# A two-helix minibinder against acylphosphatase

The starting design is a 66-residue minibinder that lays two helices across a helical surface and an adjoining loop of its target, an acylphosphatase from Hyphomicrobiales.

Starting design: SAKIELAKRLLEPSLREVAKLFEEIKKKYAGDPKERKREREELEEYLEPMLAYYKARIAKLEREAQ

Target: MTDRAIVHVTVRGRVQGVGYRAWVEDQAILNGLDGWVRNRSDGSVEALFEGPSDDVAAMVAACRMGPPSARVDAVTANPATSDQLKPRQPGGTFSVLPTL

Here is the predicted structure of the unmutated complex.
């Protein structure tokens, strides 16, 4: 566990109102990832994942799948910095943030 | 372990939701067998990677727990 990553993700499609954020939180907790997830007012879901690089990569790949009721049209992923973790709750808990 | 049990608990409601979606397709397209078949096939295409994902995560957690 010497290789960590921070990745910013935007998910587009039918991804709000289908349990997407709760699903993301469950997967992040399962995989021991730090970060946050939130809805955007444009209809997308935005997330930041921090953890071991292979676990972050698996989480990003899983976002293309989502929960069964979602329809994911696109996932955009980019490297991010630790400053982007600031919106989450202190103490390393994965957070669901208010809609922006 | 607790994480392996968590993975199984997350899989079960996902399978239940997929089963519910199959039933909804049967009802919604009862009069349209061609569209029913297309929708069922699309849901089956979701199911395969969902099962593969959980299988891989459980296997990883089993290795880490040994």
């Amino acid at each position: 566990m010497t290789d960590r990553a921070i990745v910013h993700v935007t998910v587009r499609g039918r991804v709000q109102g289908v349990g997407y954020r709760a699903w993301v939180e469950d997967q992040a907790i399962l995989n021991g990832l730090d970060g946050w997830v939130r809805n955007r007012s444009d209809g997308s879901v935005e997330a930041l994942f921090e953890g071991p690089s292979d676990d972050v990569a698996a989480m990003v790949a899983a976002c293309r799948m989502g929960p069964p009721s979602a329809r994911v049209d696109a996932v955009t992923a980019n490297p991010a910095t630790s400053d982007q973790l600031k919106p989450r709750q202190p103490g390393g808990t994965f957070s669901v943030l208010p809609t922006l | 372990s607790a994480k392996i049990e968590l993975a199984k608990r997350l899989l079960e409601p996902s399978l239940r939701e997929v089963a519910k979606l199959f039933e909804e397709i049967k009802k919604k397209y009862a009069g349209d067998p061609k569209e029913r078949k297309r929708e069922r096939e699309e849901l089956e295409e979701y199911l395969e990677p969902m099962l593969a994902y959980y299988k891989a995560r459980i296997a990883k957690l089993e290795r880490e727990a040994q």

The binder's first helix runs from target Leu30 to the loop around target Pro68. Its second helix returns from that loop, past target Met65, Gln27 and Asn31, to target Asp55. All structures and outcomes here come from computation, and none from experiment.

## Along the two helices

Q: Binder Leu21, in the first helix, rests against target Pro68. What does Leu21→Phe do?

A: The modelled interface deteriorates sharply, and the binder can no longer be placed reliably. A rigid aromatic ring probably needs more room than leucine does beside the proline. Leu21 stays.

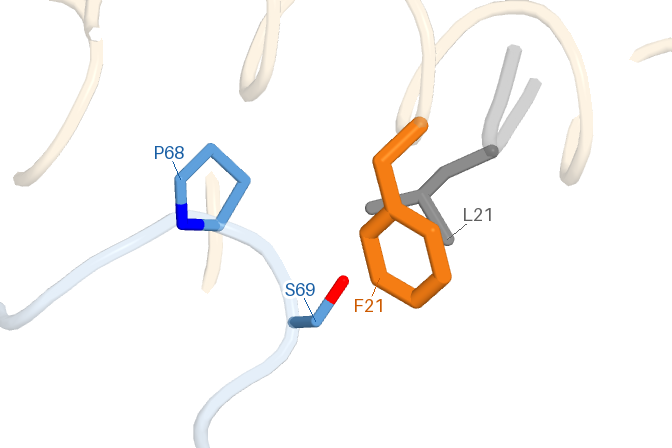
Leu21→Phe is overlaid on the earlier pose near target Pro68 and Ser69, with the old side chain gray, the new one orange and target residues blue. In every panel, a dashed line is a polar contact in that particular model; the description keeps to bonds found in a majority of the models.

Q: Binder Glu17 touches target Pro68 and hydrogen-bonds to Ser69, while Met50, in the second helix, lies against target Met65. What follows from Glu17→His/Met50→Glu?

A: The modelled interface deteriorates greatly, leaving no dependable arrangement to inspect. A charge beside nonpolar Met65 may be costly, but its effect cannot be separated from that of the histidine. Neither replacement is kept.

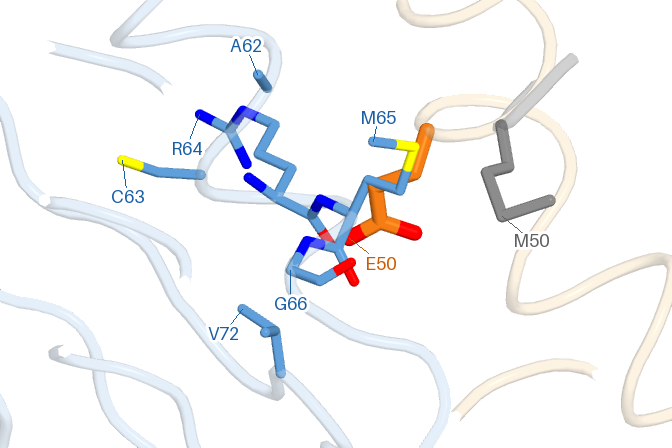
Met50→Glu is overlaid on the earlier pose near target Ala62, Arg64 and Met65.

Q: Binder Leu10, in the first helix, sits against target Asp26 and Leu30. How does Leu10→Phe fare?

A: The deterioration is large, and the model finds no convincing placement. Those target residues lie about one helical turn apart, and the space between them may be too tight for a ring. Leu10 stays.

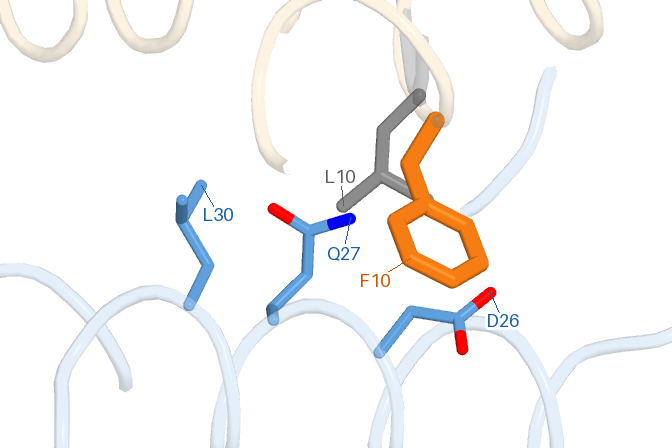
Leu10→Phe is overlaid on the earlier pose beside target Asp26, Gln27 and Leu30.

Q: In the second helix, binder Tyr54 hydrogen-bonds to target Gln27. What happens with Tyr54→Gln?

A: The modelled interface deteriorates severely, and the binder's position becomes uncertain. Glutamine can also form hydrogen bonds, so the tyrosine's reach or ring surface probably matters too. Tyr54 is retained.

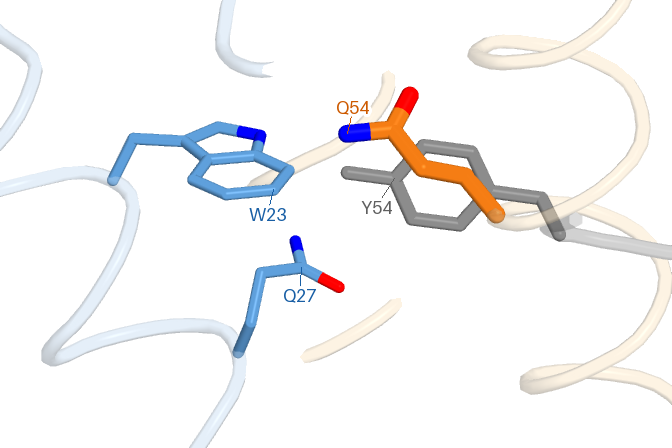
Tyr54→Gln is shown with target Trp23 and Gln27.

Q: Near the start of the first helix, binder Lys3 grazes target Ile29 through Gly32, and binder Met50 meets target Met65. What comes of Lys3→Arg/Met50→Phe?

A: This round brings a large deterioration, with no trustworthy model of the complex. Arginine preserves the charge, whereas phenylalanine swaps a flexible chain for a rigid ring. That makes the ring a plausible cause, though an unproven one. The pair is dropped.

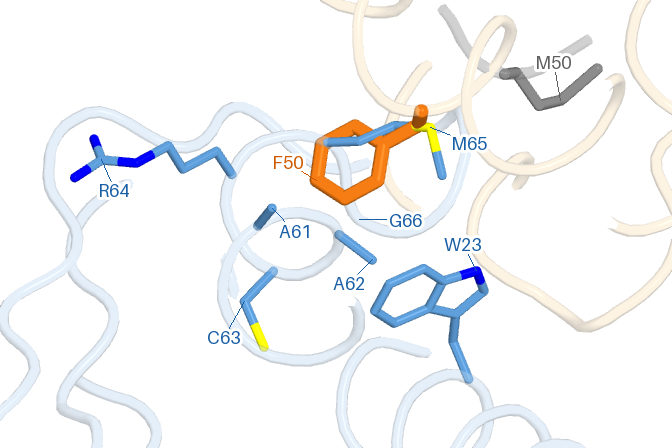
Met50→Phe is overlaid on the earlier pose near target Trp23, Ala62 and Met65.

Q: Binder Arg57, in the second helix, hydrogen-bonds to target Asn31 and forms a salt bridge with Asp55. What does Arg57→Met do?

A: The modelled interface deteriorates steeply, and no clear docking emerges. Methionine has neither a positive charge nor a side-chain hydrogen-bond donor, so losing both polar links is the likely cause. Arg57 stays.

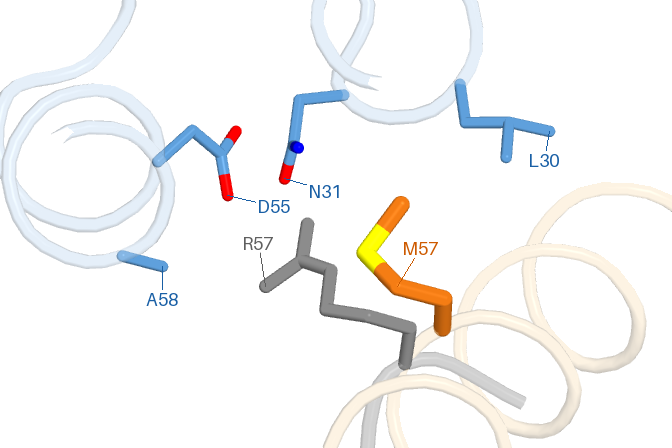
Arg57→Met is shown with target Leu30, Asn31, Asp55 and Ala58.

Q: Binder Lys3 lightly touches the target around Leu30, and Ser14, midway along the same helix, brushes target Pro68. What is the effect of Lys3→Met/Ser14→Ile?

A: The modelled interface deteriorates greatly, and the binder has no reliable position. Both replacements make a polar site nonpolar, but there are no contacts to show which does the harm. Both are discarded.

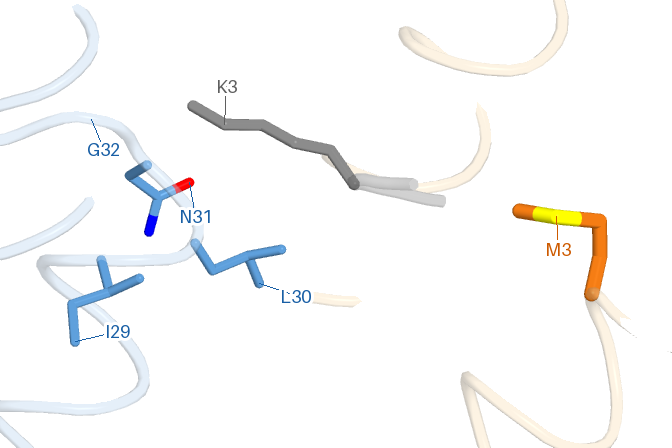
Lys3→Met is overlaid on the earlier pose beside target Ile29 through Gly32.

## Around target Met65

Q: Binder Tyr46, in the second helix, lies against target Met65, Pro67 and Pro68 and hydrogen-bonds to the backbone of Gly66. How does Tyr46→Val fare?

A: A large deterioration follows, and the model cannot settle on a complex. Aromatic rings fit well against prolines, and valine, short and without a hydroxyl, probably cannot span this loop as tyrosine does. The starting design remains the best design so far.

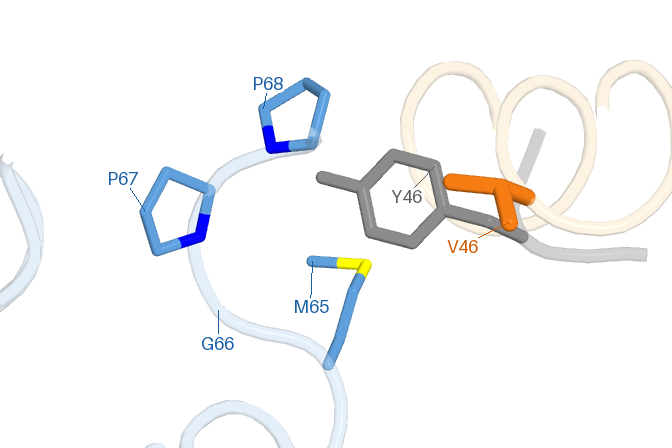
Tyr46→Val is shown with target Met65, Gly66, Pro67 and Pro68.

Q: Binder Pro49, within the second helix, makes only glancing contact with target Met65. What happens with Pro49→Gln?

A: The modelled interface improves greatly, and Gln49 is carried forward. It too only skims Met65, and binder Met50 loses its close contact with that residue, so the contacts do not explain the gain. Proline lacks the backbone NH used in helical hydrogen bonding, and replacing it may let the helix present its other side chains better.

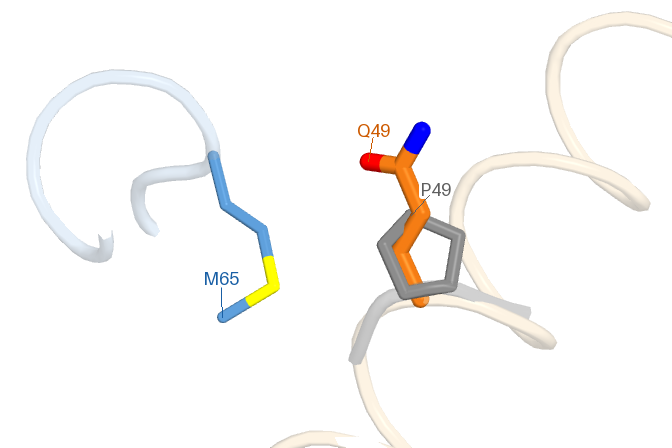
Pro49→Gln is shown beside target Met65.

## The first helix and target Leu30

Q: Binder Lys3 grazes target Ile29, Leu30 and Gly32, binder Ser14 brushes target Pro68, and binder Lys26 has no lasting target contact. What follows from Lys3→Arg/Ser14→Asp/Lys26→Glu?

A: The modelled interface improves, and all three replacements enter the best design so far. Arg3 hydrogen-bonds to the backbone of target Leu30, while Asp14 hydrogen-bonds to target Trp23 and rests on Pro68. Binder Leu6 gains contact with target Ile29, although a salt bridge between binder Glu39 and target Arg71 is lost.

Arginine suits a backbone carbonyl near a helix end, and aspartate can accept a hydrogen bond from tryptophan's ring NH. Either may help, but this round isolates neither.

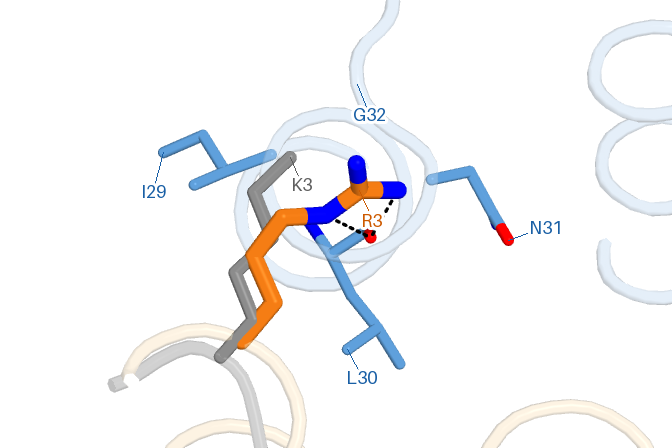
Lys3→Arg is shown with target Ile29, Leu30, Asn31 and Gly32.

Q: Binder Ala7 sits against target Leu30, while binder Pro13 makes no persistent contact. What does Ala7→Gly/Pro13→Ala do?

A: The pair improves the modelled interface and is kept. Gly7 only just reaches Leu30, Ala13 still has no regular partner, and binder Tyr54 now meets Leu30. Removing the proline may regularize the first helix, or losing the methyl group at position 7 may let the binder settle differently around Leu30.

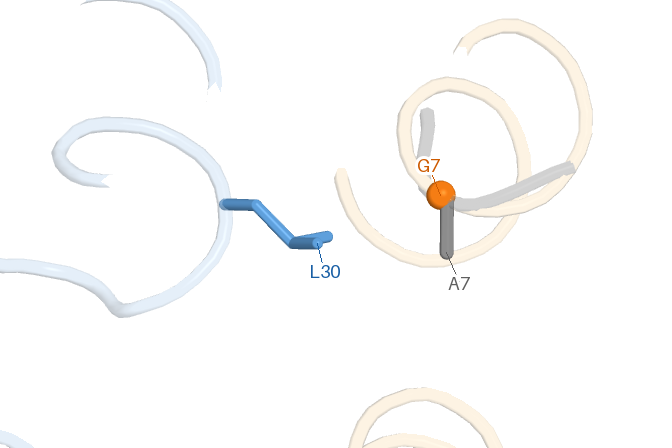
Ala7→Gly is shown beside target Leu30.

## Around target Gln27

Q: Binder Glu17 contacts target Pro68 and Ser69. In the second helix, Tyr53 hydrogen-bonds to target Gln27 and Asn31 and lies against Gln27, Ala62 and Met65. What comes of Glu17→Tyr/Tyr53→Met?

A: The modelled interface deteriorates, so the pair is dropped. Tyr17 touches Pro68 and Ser69 without the hydrogen bond that glutamate makes to the serine. Met53 keeps the Ala62 and Met65 contacts but loses the hydrogen bonds. Binder Arg57 shifts its packing from target Ala58 to Leu30 and Asn31, and binder Leu10 loses its hold on Leu30. The missing hydroxyl at position 53 is a likely cause, though Tyr17 may contribute.

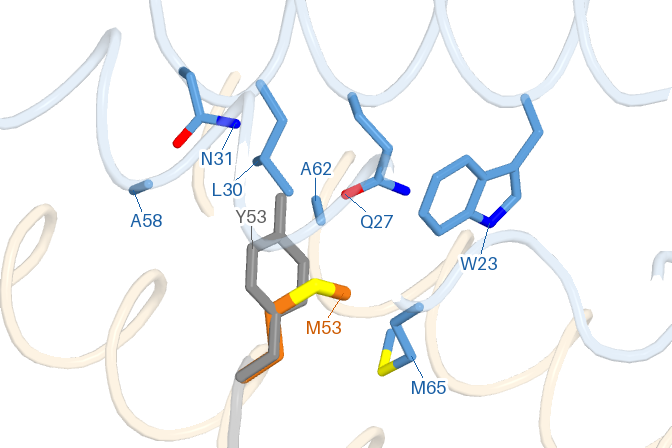
Tyr53→Met is shown with target Gln27, Asn31, Ala62 and Met65.

Q: Binder Leu10 meets target Asp26 and Leu30, and binder Tyr54 bonds to target Gln27 while touching Leu30. How does Leu10→Ile/Tyr54→Ile fare?

A: The modelled interface deteriorates sharply, and neither replacement is kept. Ile10 preserves the leucine's contacts, but Ile54 makes no lasting ones. Binder Tyr53 also loses its hydrogen bond to Gln27 while gaining contact with target Ala58. Together with Tyr54→Gln, this suggests that position 54 needs tyrosine's size and shape, although Ile10 is not tested alone.

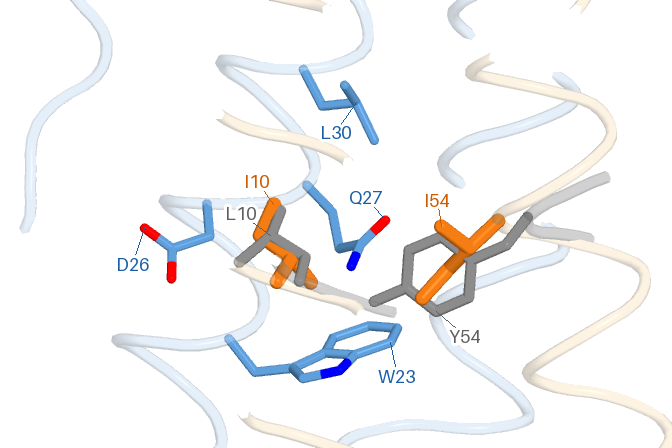
Leu10→Ile/Tyr54→Ile is shown with target Trp23, Asp26, Gln27 and Leu30.

## The edges of the interface

Q: Binder Arg3 bonds to the backbone of target Leu30, and binder Met50 now only skims target Met65. What happens with Arg3→Ile/Met50→Phe?

A: There is a large deterioration in the modelled interface, and the pair is discarded. Ile3 rests on target Ile29 and Leu30, while Phe50 hardly meets Met65. Binder Leu61 gains contact with Leu30, but binder Leu6 loses both Ile29 and Leu30, and binder Tyr54 loses Leu30. Isoleucine may disturb this packing. However, Phe50 appears in an earlier large deterioration too, so either replacement could be responsible.

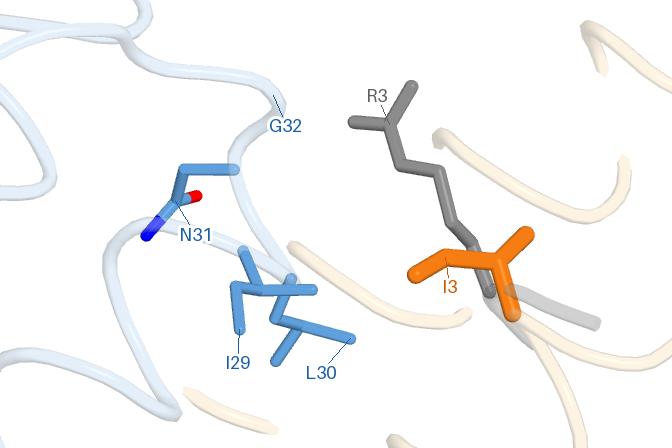
Arg3→Ile is shown with target Ile29 through Gly32.

Q: Binder Glu17 lies against target Pro68 and hydrogen-bonds to Ser69. What does Glu17→Val do?

A: The modelled interface holds about level, and Glu17 stays. Val17 keeps the Pro68 contact and gives up the hydrogen bond. That bond seems to add little, perhaps because water can satisfy the serine about as well.

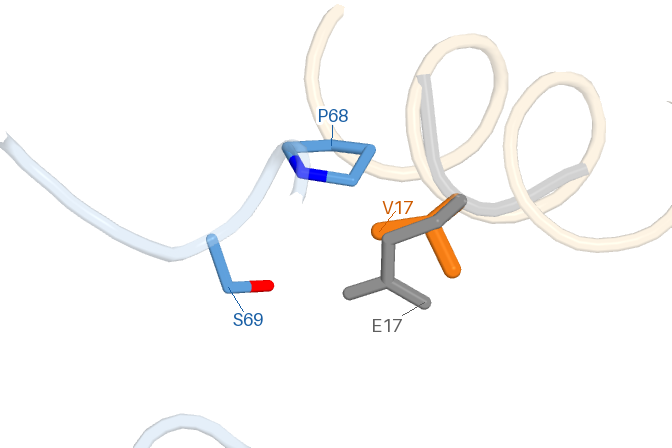
Glu17→Val is shown with target Pro68 and Ser69.

Q: Binder Arg3 donates a hydrogen bond to the backbone of target Leu30. What follows from Arg3→Lys?

A: The modelled interface is essentially as good as before, and Arg3 is retained. Lys3 only grazes target Ile29, Leu30 and Gly32, and binder Tyr54 loses its Leu30 contact. The backbone bond thus appears dispensable. The earlier gain from Lys3→Arg/Ser14→Asp/Lys26→Glu may owe more to the other replacements, of which only Asp14 steadily touches the target.

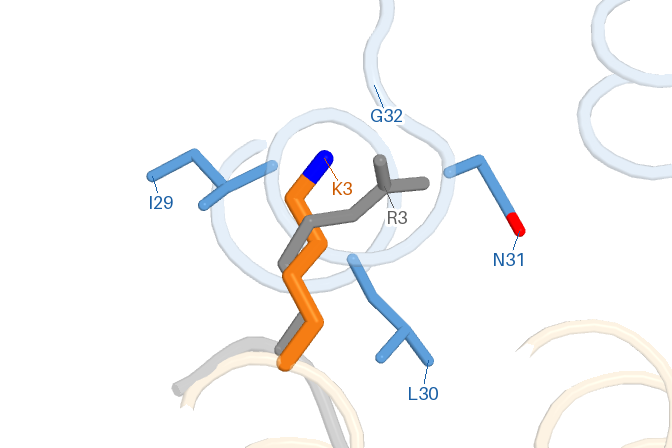
Arg3→Lys is shown with target Ile29 through Gly32.

Q: Binder Arg3 bonds to target Leu30, binder Val18 rests on target Pro68, and binder Tyr54 contacts target Gln27 and Leu30. What is the effect of Arg3→Tyr/Val18→Lys/Tyr54→Asp?

A: The modelled interface deteriorates severely, with no credible placement of the binder. Losing Tyr54 fits the other results at that position, but a charge beside Pro68 or a ring at position 3 could also hurt. None of the three is kept.

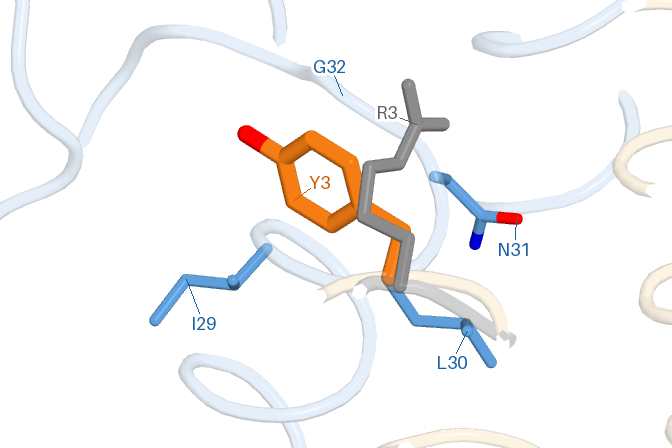
Arg3→Tyr is overlaid on the earlier pose near target Ile29 through Gly32.

## The whole interface

The best design overall carries Lys3→Arg/Ala7→Gly/Pro13→Ala/Ser14→Asp/Lys26→Glu/Pro49→Gln. Its modelled interface is greatly improved over the start and is predicted with confidence.

Final design: SARIELGKRLLEADLREVAKLFEEIEKKYAGDPKERKREREELEEYLEQMLAYYKARIAKLEREAQ

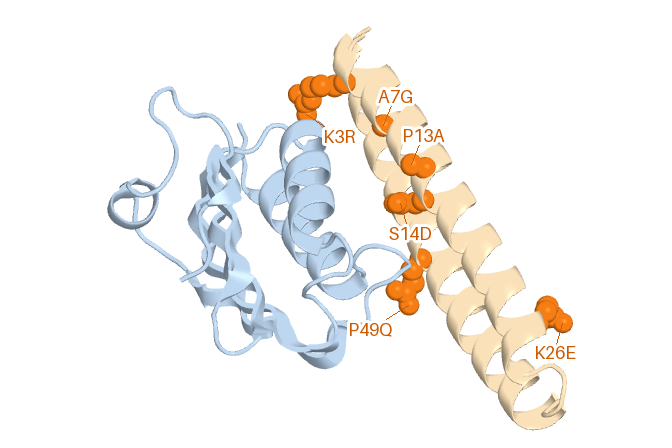
The final complex is shown with the target pale blue, the binder pale orange and the side chains that differ from the start as orange spheres.

The predictions favor a second helix whose tyrosines combine packing with hydrogen bonding: Tyr46 on the target loop from Met65 to Pro68, Tyr53 at target Gln27 and Asn31, and Tyr54 at target Gln27 and Leu30. They also favor positive charge facing target Asp55, supplied by binder Arg57 and Lys60. Single replacements support Tyr46, Tyr54 and Arg57, whereas Tyr53 is changed only in a pair and Lys60 is untested.

On the first helix, the favored design sets aliphatic Leu6 and Leu10 against target Leu30, and Val18 and Leu21 against target Pro68, with Asp14 accepting a hydrogen bond from target Trp23. Binder position 3 takes arginine or lysine about equally well, as position 17 takes glutamate or valine. Helices free of internal prolines are favored, clearly at position 49 and possibly at 13.

The predictions argue against phenylalanine at binder positions 10 and 21, against shrinking the interface tyrosines, and against a nonpolar substitute for Arg57. Glutamate and phenylalanine at position 50 also look unpromising, though both are seen only alongside other replacements.